Side-chain changes in a minibinder designed against ribonuclease P protein

The starting design is a 72-residue minibinder with a helix and four strands, and modelling finds no reliable placement for it on its target, the ribonuclease P protein component from Desulfonatronovibrio. All structures and binding effects described here are computational predictions, not measurements.

Target sequence: MVRLTYGRHLRITKRPLFQECYSRGRRYLTASFIIFIRPNDLPNFRLGIAVPGKVGTAVKRNRIKRLVRECFRLNQYQVKIKSDIVVVCKRKPGLENLNQAMVNNEIMTLLDRVARLKPGLDQS

Starting design: EDENKSKFFKINAKGMTKKEIIKEAKEMMKELKVKENEYQMFEEEDKKAYNIFVEYKKDGITYLYIFQFKLQ

A model of the two together, with the target as the first chain:
């Protein structure tokens, strides 16, 4: 059985890189997230996740981060864009009801649309 | 979704409090003629900046404004 992994080197952890995505990246909205996409010169995408403090408790925020990470881990070979991707969780009602299927649908639907409508971001 | 639906602003906010920053962001939205009940606002803070994200709808289109209030 092959288990999917998502390497630690594929995570954006440095705050200046988040700020570059905010200022210079293309910006996309889903129901629960703002997704910033900025092309990089790497063979892979990199993922950064921001869940602002006003979204909720640390437990609630960490749960949302796990859902987003798991989405990218399970679908990593379908993410064709070679970009830094920053996912910011919006503050909205109903975030406690988010589940893996909802997060996957929101994010992957957007990424598929971006790849189809913005071919310069699709680096397969 | 493209760049025409979002805008990014840098604002010098050295010495401003969080309350002052939020008030300034609301005044900027008022200048854009967007009523307070028509947008959703939330913030993300780091050491050097207070980022305010504003989402609103007009004519079926969702817009995103990002106000980066520079603290340093």
């Amino acid at each position: 059985m092959v288990r999917l992994t998502y390497g630690r080197h594929l995570r954006i952890t440095k705050r200046p890189l988040f700020q570059e995505c905010y200022s210079r990246g293309r910006r996309y909205l889903t129901a629960s997230f703002i997704i910033f996409i900025r092309p990089n010169d790497l063979p892979n995408f990199r993922l950064g996740i921001a869940v602002p403090g006003k979204v909720g408790t640390a437990v609630k925020r960490n749960r949302i981060k796990r859902l987003v990470r798991e989405c990218f881990r399970l679908n990593q070979y379908q993410v064709k864009i070679k970009s830094d991707i920053v996912v910011v969780c919006k503050r909205k009602p109903g975030l406690e009801n988010l589940n893996q299927a909802m997060v996957n649908n929101e994010i992957m639907t957007l990424l598929d649309r971006v790849a189809r409508l913005k071919p310069g971001l699709d680096q397969s | 979704e493209d760049e025409n639906k979002s805008k990014f602003f840098k604002i010098n906010a050295k010495g401003m409090t969080k309350k002052e920053i939020i008030k300034e962001a609301k005044e900027m939205m008022k200048e854009l003629k967007v009523k307070e009940n028509e947008y959703q606002m939330f913030e993300e803070e780091d050491k050097k900046a207070y980022n305010i994200f504003v989402e609103y709808k007009k004519d079926g289109i969702t817009y995103l404004y990002i106000f980066q209030f520079k603290l340093q």

Each mutant is made from, and compared with, the best design so far, called the parent. Mutations are always in the binder.

For the F42->Y mutant, predicted binding to the target improves greatly. The binder now takes up a defined position, with Y42, on its second strand, against target I34, K90 and R91. Tyrosine may suit this mixed surface because its ring can cover hydrocarbon while its hydroxyl tolerates charged neighbours. This mutant becomes the parent.

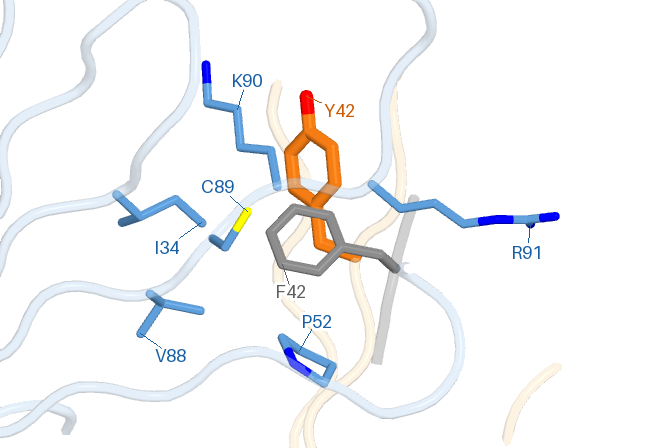
F42->Y near target I34, K90 and R91, with the old side chain in gray, the new one in orange and target residues in blue. Here and below, any dashes link polar atoms that lie close in one sampled model; some don't hold up in repeat predictions, and the text doesn't count them.

The predicted consequence of L64->E for complex formation is a large loss. In the parent, L64 on the fourth strand lies against target R27 and I34, whereas the mutant has no dependable placement. Glutamate could in principle pair with arginine, but the cost of putting a charge beside I34 presumably dominates. The parent is kept.

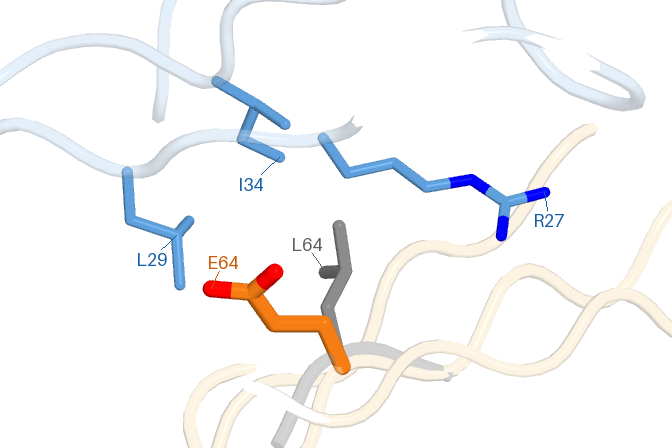
L64->E, overlaid on the parent's pose, with target R27, L29 and I34.

Together, E3->N and E44->K are predicted to destabilize the complex severely, and no clear binding mode survives. Binder E3, in the N-terminal loop, had touched target R26. Binder E44, on the second strand, had formed a salt bridge with target R15 and a hydrogen bond with Y22, and had rested against A50 and P52. Lysine here would probably repel R15, although the two mutations cannot be judged separately. Neither is retained.

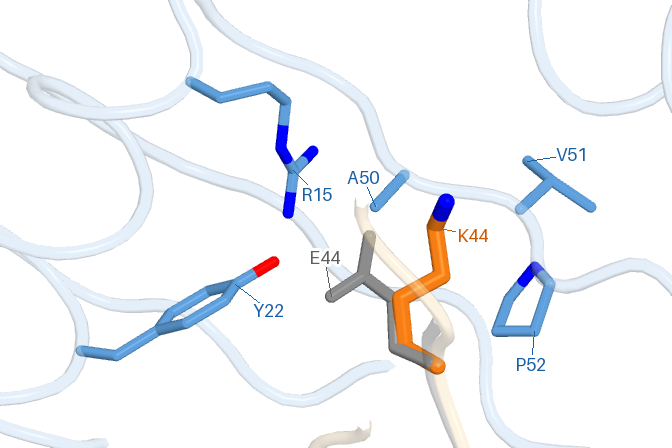
E44->K, overlaid on the parent's pose, with target R15, Y22, A50 and P52.

The pair F8->S and N51->F is expected to impair binding greatly. On the first strand, binder F8 had covered target Y22 and S23, while serine instead forms a hydrogen bond with R27. On the third strand, the new F51 touches target Q19 as well as Y22, but hydrogen bonds from binder E44 and Q68 to those two residues disappear. The added ring may disturb this polar network without making up for the ring removed. The parent stands.

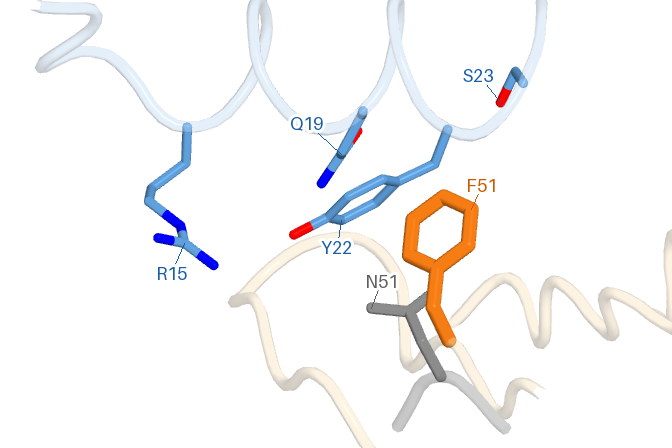
N51->F with target R15, Q19, Y22 and S23.

With F8->N and L64->V, modelled binding deteriorates. Binder N8 gives up the ring's contact with target Y22 and forms hydrogen bonds to R27 and the S23 backbone. Binder V64 stays beside target R27, bonding to it through the backbone, but touches L29 in place of I34. Elsewhere, binder S6 loses its hydrogen bond to target R27. The new polar contacts seem a poor exchange for nonpolar ones, though either mutation could be responsible. Both are discarded.

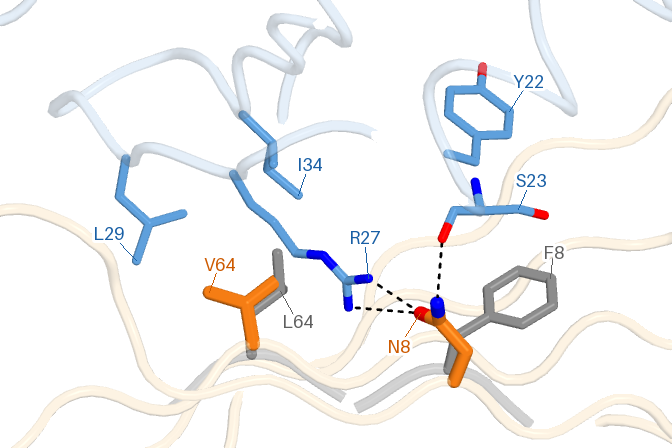
L64->V and F8->N with target Y22, S23, R27, L29 and I34.

E1->D is predicted to make little difference to complex formation. The binder's first residue only grazes target Y28 and R113 in the parent, and the shorter aspartate has no persistent contact, so there seems to be little to lose. E1 stays.

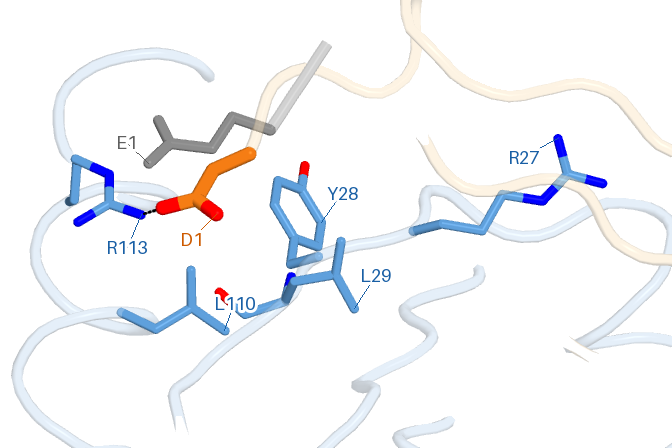
E1->D with target Y28, L110 and R113.

I22->M is expected to destabilize the complex severely, leaving the binder without a reliable position. Binder I22, in the helix, makes only marginal contact with target K54, which does not explain so large an effect. Isoleucine may instead support the binder's own fold. The parent is unchanged.

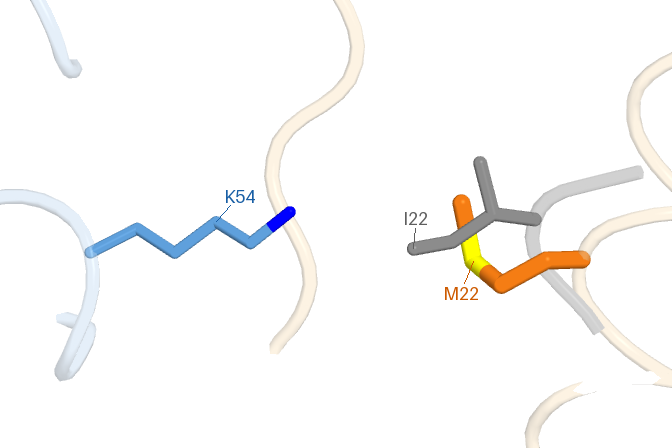
I22->M with target K54.

D2->P is predicted to improve binding. Aspartate had no lasting contact, whereas proline settles against target L117. Along the same loop, binder E3 reaches target Y28, and binder N4 gains hydrogen bonds to the backbone of R27 and L29, although binder Y42 loses contact with target I34. Proline offers a nonpolar surface and restricts the backbone, which may hold the loop alongside the target strand. This mutant becomes the parent.

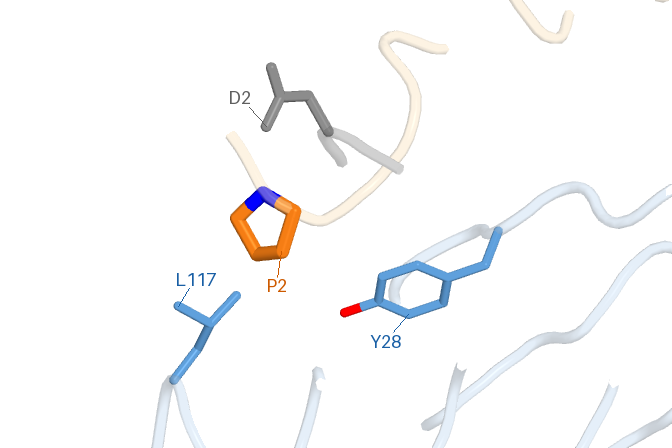
D2->P with target Y28 and L117, the earlier binder overlaid on the new pose.

For the reversion Y42->F, computed binding deteriorates sharply. Phenylalanine keeps the contact with target K90 and adds I34, P52 and V88, but the N-terminal loop loses the hydrogen bonds of binder N4 and the contact of binder E3 with target R26. The hydroxyl is again favored, although the local contacts do not show why, and a ring that touches more is evidently not enough. Y42 is kept.

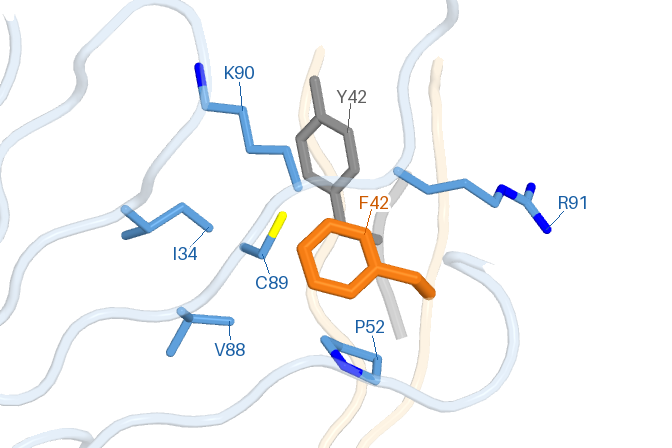
Y42->F with target I34, P52, V88 and K90.

Combining I22->V and N51->S brings a large predicted loss, with no well-defined complex. Binder I22 had lain at the fringe of target K54, and binder N51 against target Y22. Both replacements are smaller and might weaken the fold or the interface, but their shares are unknown. Neither is carried forward.

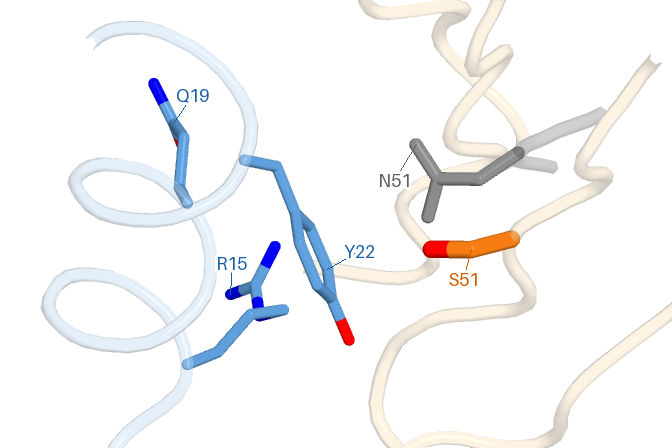
N51->S with target R15, Q19 and Y22.

F53->V is predicted to destabilize the complex severely. From the third strand, binder F53 spans target Y22, I34 and F36, and with valine no convincing placement is found. Valine is hydrophobic and suits a strand, but is probably too small to cover this aromatic and aliphatic patch. The parent remains in place.

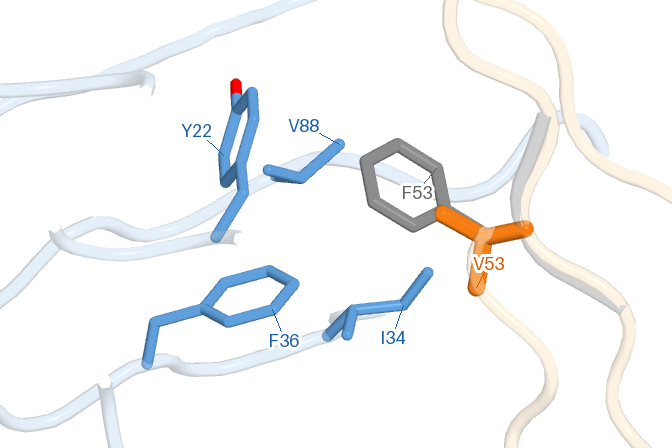
F53->V, overlaid on the parent's pose, with target Y22, I34, F36 and V88.

F8->W is expected to impair binding. Tryptophan still touches target S23 but no longer reaches Y22, and a new salt bridge between binder E3 and target R26 does not compensate. The position seems to need a ring that fits against Y22, and extra aromatic bulk is no substitute. F8 is retained.

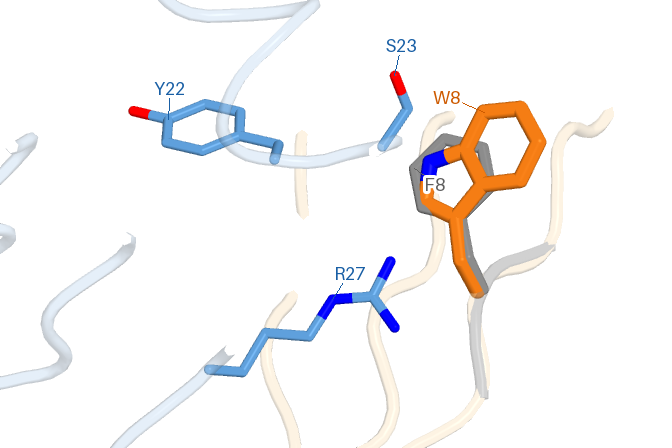
F8->W with target Y22, S23 and R27.

For the P2->E mutant, predicted binding weakens. Contact with target L117 gives way to a glancing approach to R27, and binder E3 leaves target Y28, although binder Y42 regains target I34. Like the original aspartate, glutamate presumably lacks the rigidity and nonpolar surface that seat this loop. Proline stays.

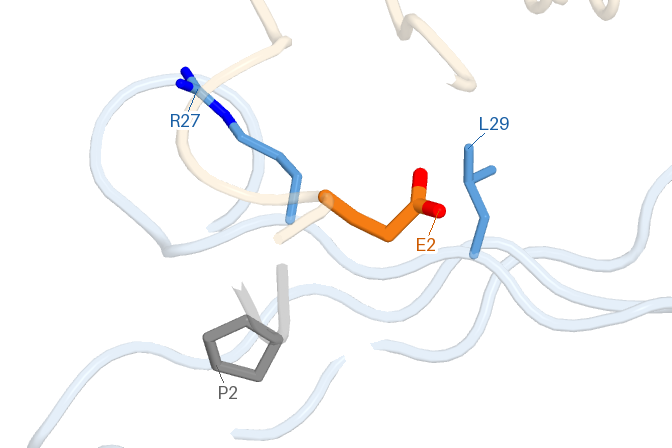
P2->E with target R27 and L29, the earlier binder overlaid on the new pose.

The computed consequence of I22->D with Y50->D is a large loss. Binder I22 and Y50, the latter on the third strand, had only skimmed target K54. Neither aspartate pairs with it: D22 has no stable contact and D50 brushes target Q19. The binder shifts, and its N-terminal loop loses contacts with target R26, R27 and Y28. Replacing two bulky residues with charges may disturb the binder's own packing. Both mutations are dropped.

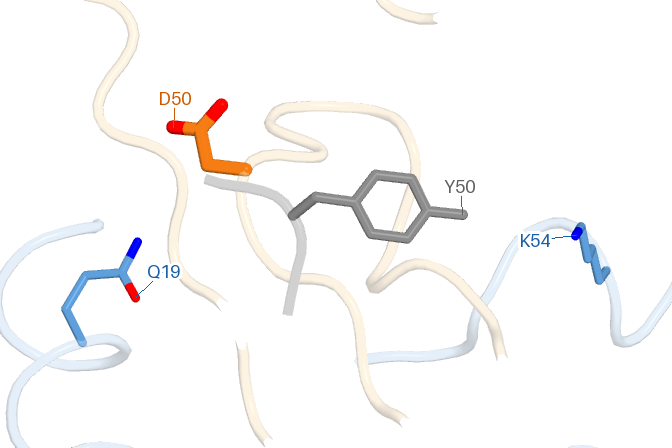
Y50->D with target Q19 and K54.

Together, F8->L and F53->Y are expected to destabilize the complex severely, and the binder's placement becomes uncertain. Both phenylalanines had contacted target Y22. Leucine removes one flat ring, while tyrosine may bring a hydroxyl into the nonpolar patch at target I34 and F36. Either could account for the result, and the parent is kept.

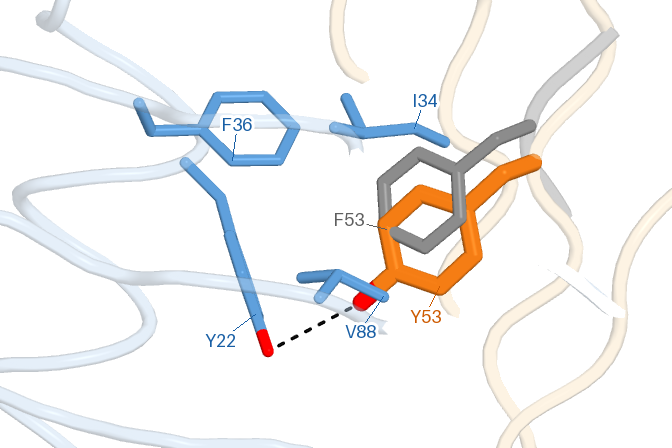
F53->Y, overlaid on the parent's pose, with target Y22, I34, F36 and V88.

The pair N4->V and K18->E is predicted to improve binding greatly. Binder V4 loses asparagine's hydrogen bond to the target L29 backbone, but preserves the main-chain bond with R27 and lies against both residues, in keeping with valine's preference for an extended backbone. In the helix, binder K18 had no steady partner, whereas E18 forms a salt bridge with target K54. Binder Y42 also recovers target I34. Both changes are chemically plausible contributors, and neither is tested alone. This mutant becomes the parent.

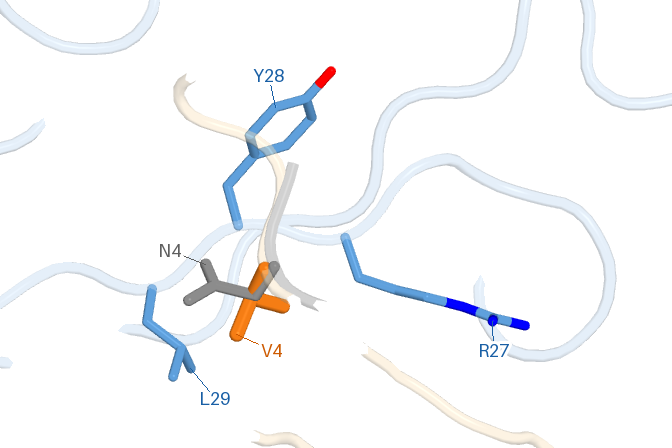
N4->V with target R27, Y28 and L29.

With E1->I and F53->H, modelled binding deteriorates sharply. In this parent, binder E1 forms a salt bridge with target K118, which isoleucine trades for contact with L110. Binder H53 keeps target I34 and F36 and adds V88, but loses Y22. Binder P2 also leaves target Y28 and L117, and binder D46 loses its hydrogen bond to target Q19. A displaced loop and a more polar ring in a hydrophobic patch may both contribute. Neither mutation is kept.

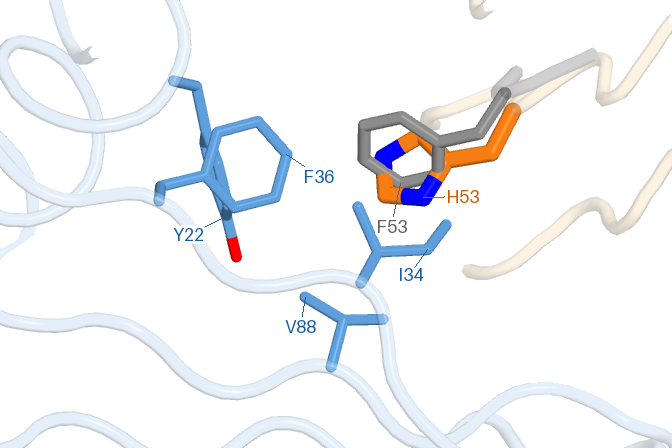
F53->H with target Y22, I34, F36 and V88.

The best design overall carries D2->P, N4->V, K18->E and F42->Y. It is predicted to bind far better than the starting design, with a confidently modelled interface.

Final design: EPEVKSKFFKINAKGMTEKEIIKEAKEMMKELKVKENEYQMYEEEDKKAYNIFVEYKKDGITYLYIFQFKLQ

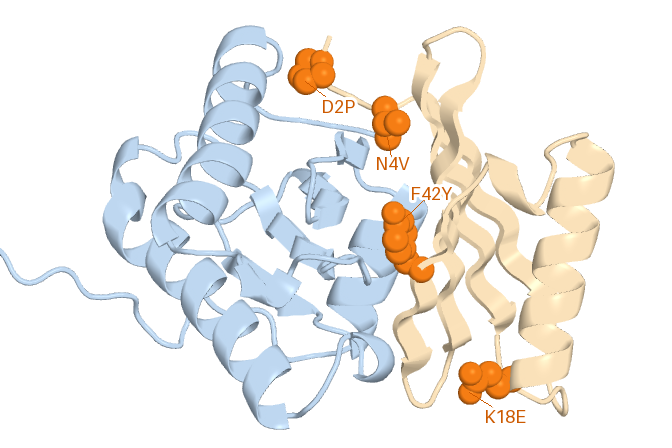
The final complex, with the target in pale blue, the binder in pale orange and side chains that differ from the start as orange spheres.

The predictions favor a hydrophobic centre on the binder's strands. Binder F53 covers target Y22, I34 and F36, binder F8 meets Y22 and S23, and binder L64 and I66 lie along R27, reaching I34 and F36 respectively. Tyrosine is preferred to phenylalanine at binder position 42, beside target K90 and R91. In the N-terminal loop, the models favor proline at position 2, against target Y28 and L117, and the best design has valine at position 4, bonded through its backbone to target R27.

Around this centre, the favored design answers the target's positive charges with acidic side chains. Binder E44 and D46 pair with target R15, E18 and E43 with K54, E3 with R26, E55 with K90, and E1 with K118. Binder D46, N51 and Q68 form hydrogen bonds with target Q19. Most of these polar contacts are not tested individually.

Acidity does not help everywhere, and the predictions argue against it at binder positions 2 and 64. They also disfavor valine at 53, tryptophan at 8 and methionine at 22, although position 22 hardly meets the target. Other replacements of binder F8, I22 and F53, and charge reversal at E44, fare poorly in combinations and are best avoided on that weaker evidence.